Biochemist: The target is a MafI family immunity protein from Streptomyces, possibly one domain of it: MTVDREALQASWNQTRGHLEAARAHLAGLPDIDLSATLEVLAHDELELAFDCLAELGDDLDLPLSFWKYLDRAAREMRLYSDALHKPHLTAADLCLRHIAAASEQE

The starting binder is an antibody Fv, numbered sequentially along each chain: VH: QVQLVQSGAEVKKPGSSVKVSCEASGVTSNDAMASWVRQAPGQGLEWMGGINLYYGAINYAQKFQGRVTITADGLTSTVYMELSRLRSEDTAVYFCARYDFDDVDDDSLSFIWGQGTMVTVSA VL: DIQMTQSPSSLSASVGDRVTITCRASQSIFNALNWYQQKPGKAPSLLIFSASLLASGVPSRFSGSGSGTDFTLTISSLQPEDFATYYCQQTLSGKWTFGQGTKVEIK

Predicted complex (target, then binder):
Amino acid sequence: MTVDREALQASWNQTRGHLEAARAHLAGLPDIDLSATLEVLAHDELELAFDCLAELGDDLDLPLSFWKYLDRAAREMRLYSDALHKPHLTAADLCLRHIAAASEQE
Amino acid sequence: QVQLVQSGAEVKKPGSSVKVSCEASGVTSNDAMASWVRQAPGQGLEWMGGINLYYGAINYAQKFQGRVTITADGLTSTVYMELSRLRSEDTAVYFCARYDFDDVDDDSLSFIWGQGTMVTVSA
Amino acid sequence: DIQMTQSPSSLSASVGDRVTITCRASQSIFNALNWYQQKPGKAPSLLIFSASLLASGVPSRFSGSGSGTDFTLTISSLQPEDFATYYCQQTLSGKWTFGQGTKVEIK
Repeated sequence: MTVDREALQASWNQTRGHLEAARAHLAGLPDIDLSATLEVLAHDELELAFDCLAELGDDLDLPLSFWKYLDRAAREMRLYSDALHKPHLTAADLCLRHIAAASEQE
Repeated sequence: QVQLVQSGAEVKKPGSSVKVSCEASGVTSNDAMASWVRQAPGQGLEWMGGINLYYGAINYAQKFQGRVTITADGLTSTVYMELSRLRSEDTAVYFCARYDFDDVDDDSLSFIWGQGTMVTVSA
Repeated sequence: DIQMTQSPSSLSASVGDRVTITCRASQSIFNALNWYQQKPGKAPSLLIFSASLLASGVPSRFSGSGSGTDFTLTISSLQPEDFATYYCQQTLSGKWTFGQGTKVEIK
């Protein structure tokens, strides 16, 4: 089956855009090392970038928009619905828990 | 929709200070970053510093460290930049810019600039 | 602070030309680079973020490429409204720097 390269590229650009928006929340914060996240983003390792961001963000008091950007990326990459994504389960669980916690607050 | 409105033009003497304000009009949110960028006549853009409004984290360009102070008032959604010990080479247009992380479900990121504030430093 | 060097400082081109502007960082900034357009008497506007991602509403004739230290902004077919000055800006940390700018004149 021939994959539509333009549609695939557009999907990856959208996902990278969401991950980059999440990363932007961390810019300029003290004592945060973004080099691993930046490296994987530069090589289009988007699932690893999601993992890095979720784990970094779990230790921070970030606004809901950070987690919503990660949620968009996770949905686009199907990180919630497939048992084959077991390596991302921890990061996906973190993201969902932060989304759920925000819904319980006003 | 969200607009940044800056305070008016100022004429200052060397050695004095100037404080420029930048008010975000409309519904306000702390989920944003703000920056100050200046442009001397006929020259390029020069980043002075910025603030993460959610955390209150502030960063300054090395060139302005010790002379610039950025503050924010969450109640009025206003960001301030104060530049001290002014010199004639500080004559420039001073811009504020705001990067909003507003409602992600709207699929838009907003990077908005104020109209600029002319600061003239002359003896 | 990270130094950003743009080339050329200015250029003249005709409508329809392909225009290329380069930006070099003094150290690796990965993909943390934005491009801005500024028209005379106006505030800058964002064109490209994260080296290659188009900002909302930006025409597809604009594209960005590069990573690490060397970056390129390309206008595939120059239009009359593209007369402006273009700036690159690194966003690696909370300390940003701009390139000195490239003025594009339509001839």

Where does it sit?

Structural biologist: On a largely helical face. The heavy chain covers target A21 to H25, the D61 to P63 loop, and S65 to R72. The light chain meets target N13 to E20 and L38 to A42. All structures and binding effects here are computed estimates, untested by experiment.

Biochemist: Taking the best design so far as the baseline, do heavy-chain L109F and light-chain S52R make a better binder?

Structural biologist: No, it's predicted to be no different. In CDR-H3, F109 rests on target A21 as leucine does. In CDR-L2, R52 trades a hydrogen bond to target R16 for a salt bridge with D44, but R16's nearby positive charge may cancel the benefit.

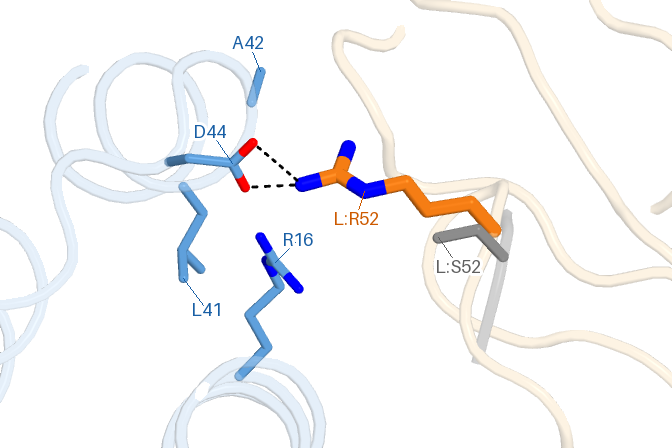
Light-chain S52R near target R16 and D44, with the old side chain gray, the new one orange and target residues blue. The close-ups each come from a single predicted structure, whose polar contacts are dashed; the text follows the consensus of the predictions, so the two can differ.

Biochemist: Is the design with heavy-chain D103A and L109E a weaker or stronger partner?

Structural biologist: Weaker, the prediction suggests. A103 only grazes target Y69, where aspartate has no lasting contact, and E109 loses leucine's packing on target A21. A charge probably suits that nonpolar spot poorly, though neither mutation is isolated.

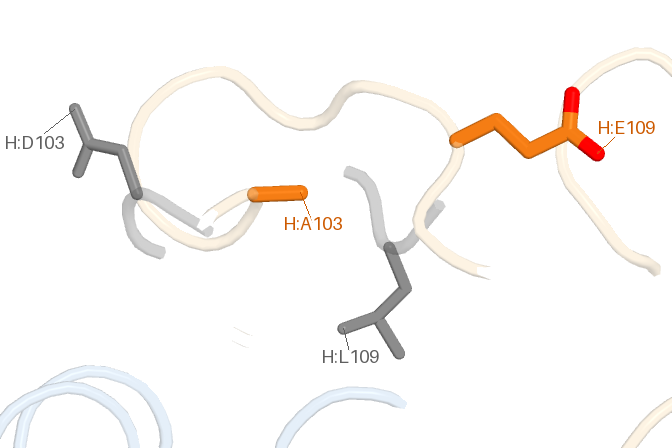
Heavy-chain L109E and D103A, with the old binder laid onto the new pose and no target residue close enough to draw.

Biochemist: Does heavy-chain Y54F strengthen the hold on the target?

Structural biologist: No, predicted binding stays roughly where it is. Either ring in CDR-H2 lies against target L62 and P63, so the hydroxyl seems dispensable in this baseline.

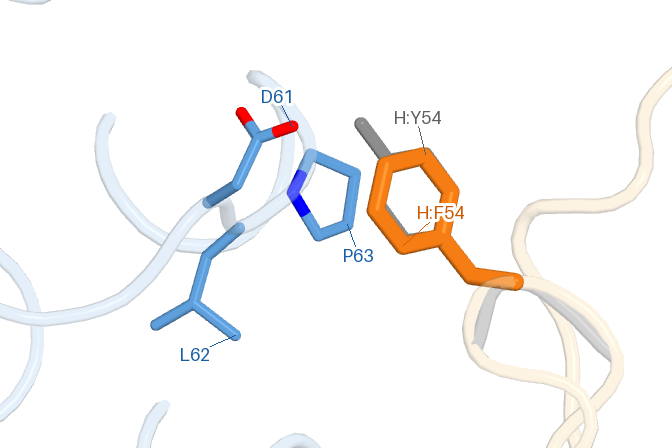
Heavy-chain Y54F beside target D61, L62 and P63.

Biochemist: Are heavy-chain D31I and light-chain S50D deleterious?

Structural biologist: Yes, they are expected to be. In CDR-H1, I31 keeps the contact with target P63 but cannot hydrogen-bond to S65. Light-chain D50 gains a salt bridge with target R23, yet sets a negative charge against E20, where serine is neutral. Either could be costly.

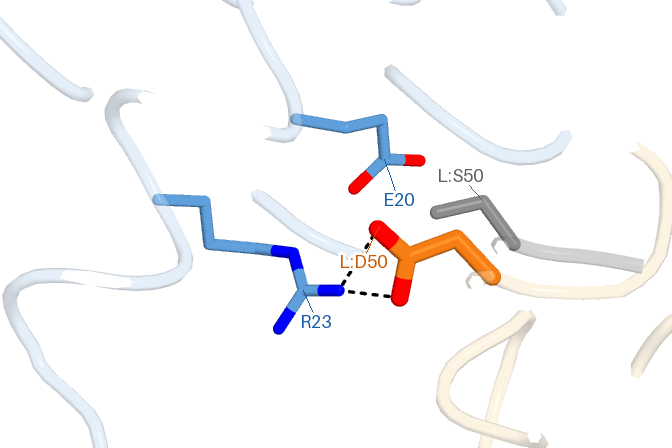
Light-chain S50D near target E20 and R23.

Biochemist: Can heavy-chain Y55F with F101L out-bind the baseline?

Structural biologist: No, it's a predicted tie. In CDR-H2, F55 gives up a hydrogen bond to target D61's backbone and packs against L29, D61 and L62. In CDR-H3, L101 keeps the contacts with target A24 and H25, and its backbone bonds to S65.

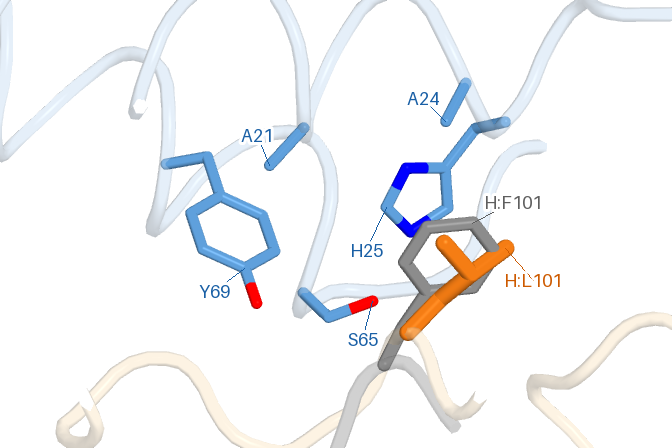
Heavy-chain F101L among target A24, H25 and S65.

Biochemist: Does heavy-chain D31G enhance affinity?

Structural biologist: No, computed affinity is diminished. Glycine loses both the packing on target P63 and the hydrogen bond to S65. Isoleucine also lacks that bond, so a polar side chain probably matters here.

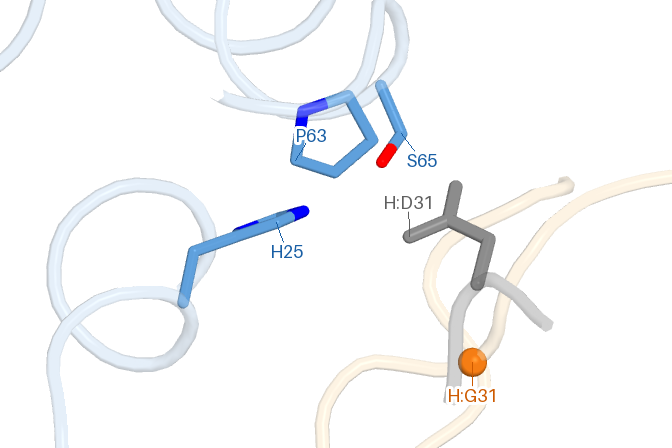
Heavy-chain D31G near target P63 and S65.

Biochemist: Do heavy-chain N59V and Y99S make a better binder?

Structural biologist: No, a worse one in the model. In CDR-H2, V59 brushes target G28 just as asparagine does. In CDR-H3, S99 loses a glancing contact with target A24, and heavy-chain L109 shifts from target A21 to A24. Perhaps the tyrosine ring supports that loop.

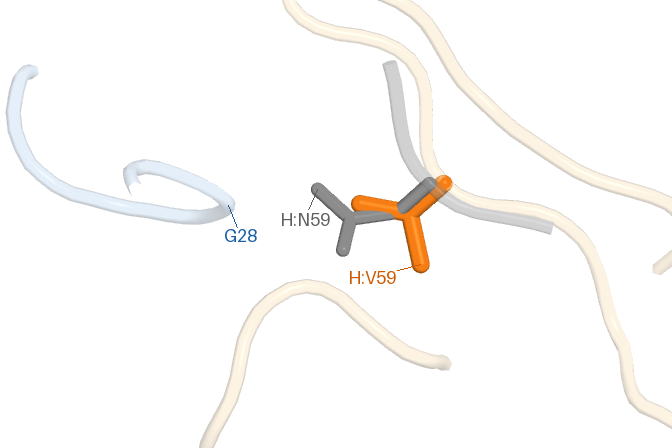
Heavy-chain N59V beside target G28.

Biochemist: Is the light-chain L53F design weaker or stronger?

Structural biologist: Weaker, by prediction. The ring adds target G17 to leucine's contacts with N13 and R16, but light-chain S52 loses its hydrogen bond to R16. The extra bulk may sit awkwardly against the helix.

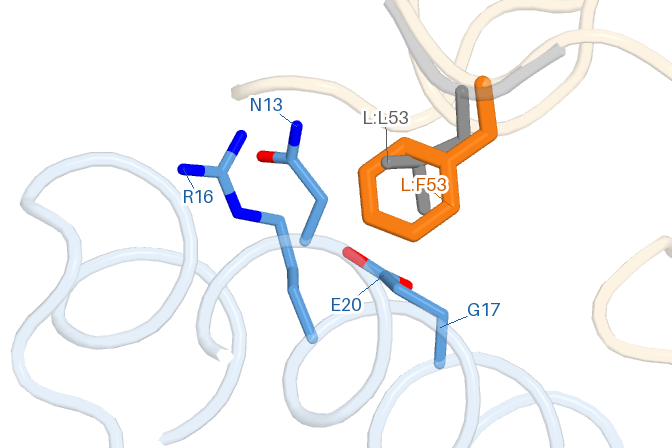
Light-chain L53F against target N13, R16 and G17.

Biochemist: Does heavy-chain Y55F alone strengthen the hold?

Structural biologist: Yes, it strengthens predicted binding and joins the baseline. F55 nestles against target L29, D61 and L62, while heavy-chain Y54 takes over the hydrogen bond to D61's backbone. A nonpolar ring plausibly suits those leucines, and F101L may mask this gain in the earlier pair.

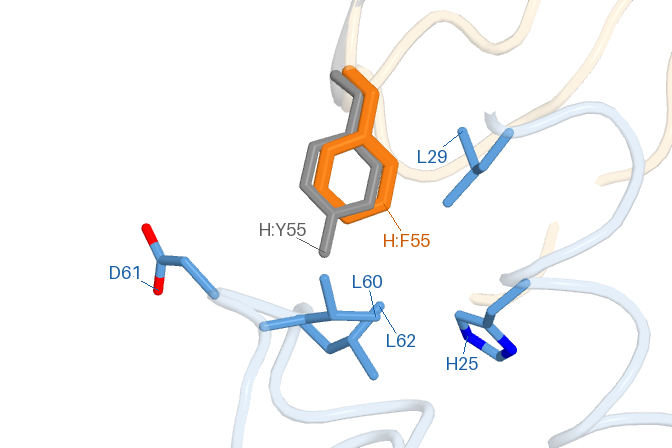
Heavy-chain Y55F among target L29, D61 and L62.

Biochemist: Are heavy-chain D103N and light-chain L92V deleterious?

Structural biologist: No, the pair is predicted to be advantageous, and both carry forward. Heavy-chain 103 goes from grazing target Y69 to hydrogen-bonding it through the backbone, as D106 now does too. In CDR-L3, V92 loosens the packing on target L38. Removing a charge may help the acidic CDR-H3 settle, but neither mutation can be credited separately.

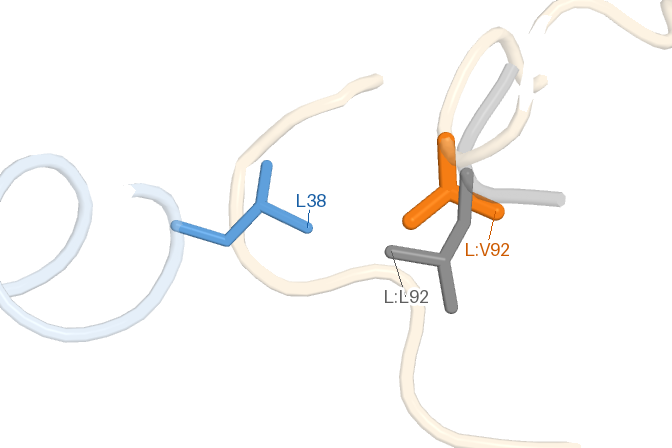
Light-chain L92V beside target L38.

Biochemist: Can heavy-chain D102P with light-chain L53R out-bind that baseline?

Structural biologist: No, the modeled design falls short. P102 reaches target A21, A24, H25 and Y69, where aspartate has no steady partner. But light-chain R53 abandons target N13 and R16, perhaps through charge repulsion. The pose shifts, and heavy-chain D31 and Y54 lose their bonds to target S65 and D61.

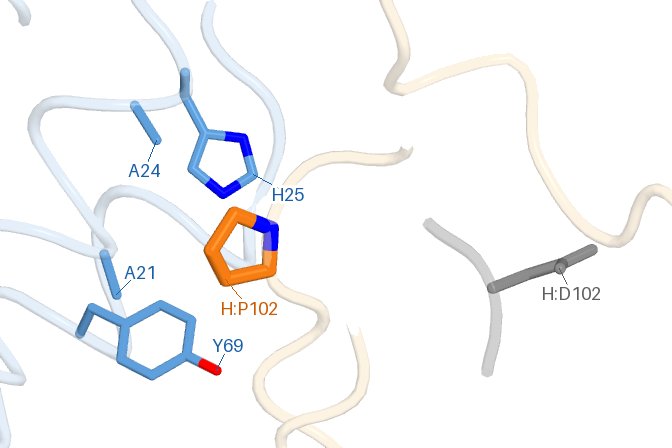
Heavy-chain D102P near target A21, A24, H25 and Y69, with the old binder laid onto the new pose.

Biochemist: Do heavy-chain A57T and light-chain N31S enhance affinity?

Structural biologist: No, predicted affinity is comparable. In CDR-H2, T57 skims target L29, as alanine does, and in CDR-L1, S31 preserves the contact with target A42. Heavy-chain Y99 and D106 lose hydrogen bonds to target Y69 while F101 gains one, at no evident cost.

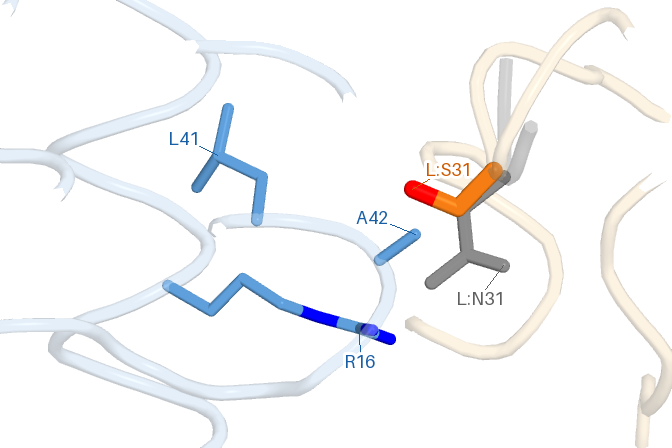
Light-chain N31S beside target A42.

Biochemist: Do heavy-chain F101L and light-chain N31S make a better binder?

Structural biologist: No, it's computed to be no different. L101 still meets target A24 and H25, and light-chain S31 still meets A42. Heavy-chain Y99 and D106 again release target Y69, while new packing on A24 and A27 may compensate.

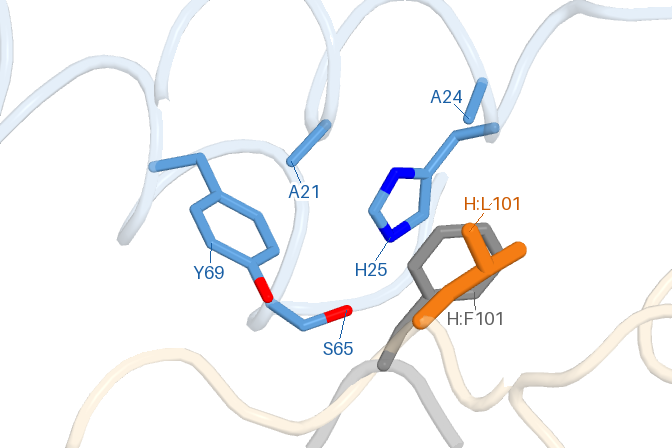
Heavy-chain F101L near target A24, H25 and Y69.

Biochemist: Is heavy-chain F101L alone a weaker or stronger partner?

Structural biologist: Weaker, the model suggests. Leucine retains target A24 and H25, but heavy-chain Y99, N103 and D106 all lose their bonds to Y69. The larger ring may brace the loop, though the contacts don't clearly explain why the version with N31S ties.

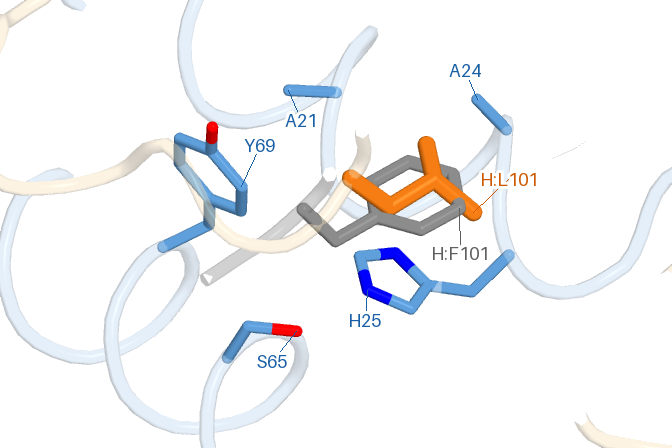
Heavy-chain F101L among target A21, A24, H25 and Y69.

Biochemist: Does heavy-chain L109F alone strengthen the hold?

Structural biologist: No, expected binding stays about level. Leucine now spans target E20, A21 and A24, whereas phenylalanine meets only A21. Heavy-chain N103 and D106 lose their bonds to target Y69 here too, so those bonds alone seem not to decide the outcome.

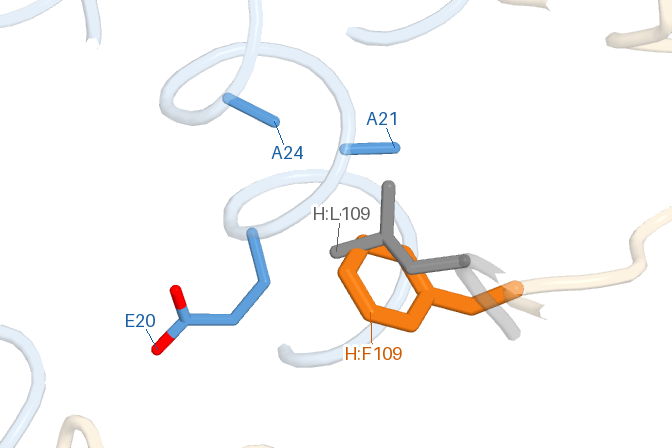
Heavy-chain L109F beside target E20, A21 and A24.

Biochemist: Are heavy-chain F101L and light-chain K95L deleterious?

Structural biologist: Yes, according to the prediction. Neither residue at light-chain 95, in CDR-L3, engages the target. L101 stays on target A24 and H25, but the hydrogen bonds around Y69 rearrange, much as with F101L alone, making it the likelier cause.

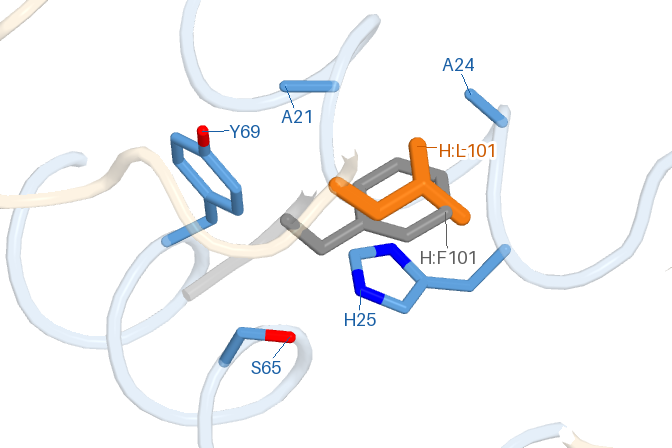
Heavy-chain F101L near target A24, H25, S65 and Y69.

Biochemist: Can heavy-chain D105E with light-chain G94A out-bind the baseline?

Structural biologist: No, it's predicted to fall short. In CDR-H3, E105 keeps the salt bridge with target R72. In CDR-L3, A94 brushes only target G28, where glycine also reaches A27. Added bulk could strain either loop, but the contacts offer no firm explanation.

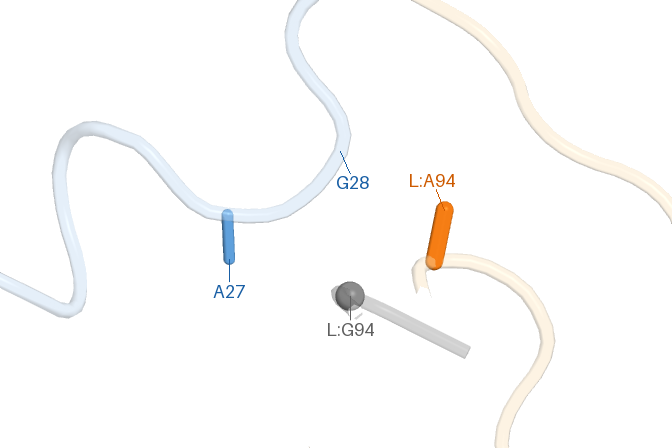
Light-chain G94A near target A27 and G28.

Biochemist: Does light-chain S52R alone enhance affinity?

Structural biologist: No, modeled affinity is comparable. Arginine again swaps serine's hydrogen bond to target R16 for a salt bridge with D44, and repulsion from R16 probably evens the trade.

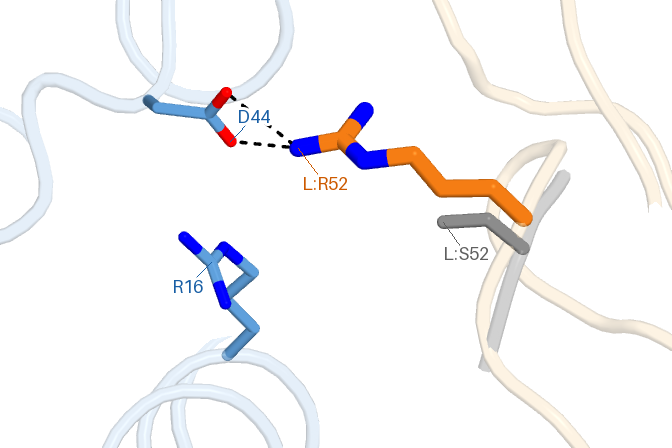
Light-chain S52R between target R16 and D44.

Biochemist: Which design comes out best?

Structural biologist: The one with heavy-chain Y55F and D103N and light-chain L92V. It is predicted to bind far better than the start, with moderate confidence in the interface: VH: QVQLVQSGAEVKKPGSSVKVSCEASGVTSNDAMASWVRQAPGQGLEWMGGINLYFGAINYAQKFQGRVTITADGLTSTVYMELSRLRSEDTAVYFCARYDFDNVDDDSLSFIWGQGTMVTVSA VL: DIQMTQSPSSLSASVGDRVTITCRASQSIFNALNWYQQKPGKAPSLLIFSASLLASGVPSRFSGSGSGTDFTLTISSLQPEDFATYYCQQTVSGKWTFGQGTKVEIK

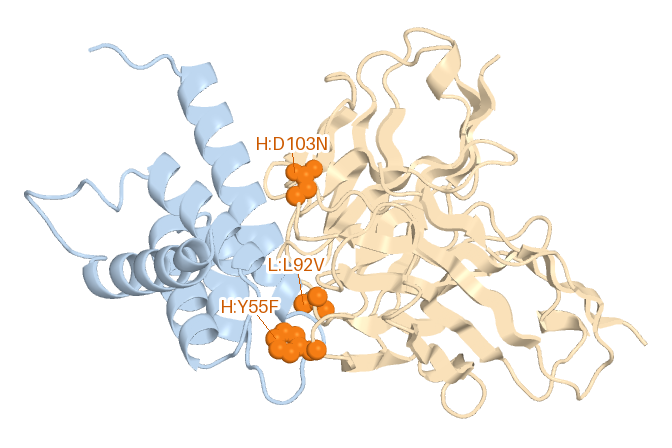
The final complex, with the target pale blue, the binder pale orange and side chains that differ from the start as orange spheres.

Biochemist: So what does this target want from a binder?

Structural biologist: On the heavy chain, the predictions favor aromatic rings at 54 and 55 against target L29 and the D61 to P63 loop, with phenylalanine at 55. They favor D31 bonding to target S65, F101 over A24 and H25, and a hydrophobic residue at 109 on A21. Heavy-chain Y99, N103, V104 and D105 engage the target helix bearing Y69 and R72, though N103's benefit is seen only together with light-chain V92.

On the light chain, F30 covers target L38 and E39, while small polar S50 and S52 and the moderately sized L53 fit around target R16 and E20.

The predictions argue against glycine at heavy-chain 31, leucine at heavy-chain 101 and phenylalanine at light-chain 53. Less certainly, since these come in pairs, they discourage charges at heavy-chain 109 or light-chain 50 and 53. A new salt bridge seems to offer little when it also puts like charges side by side.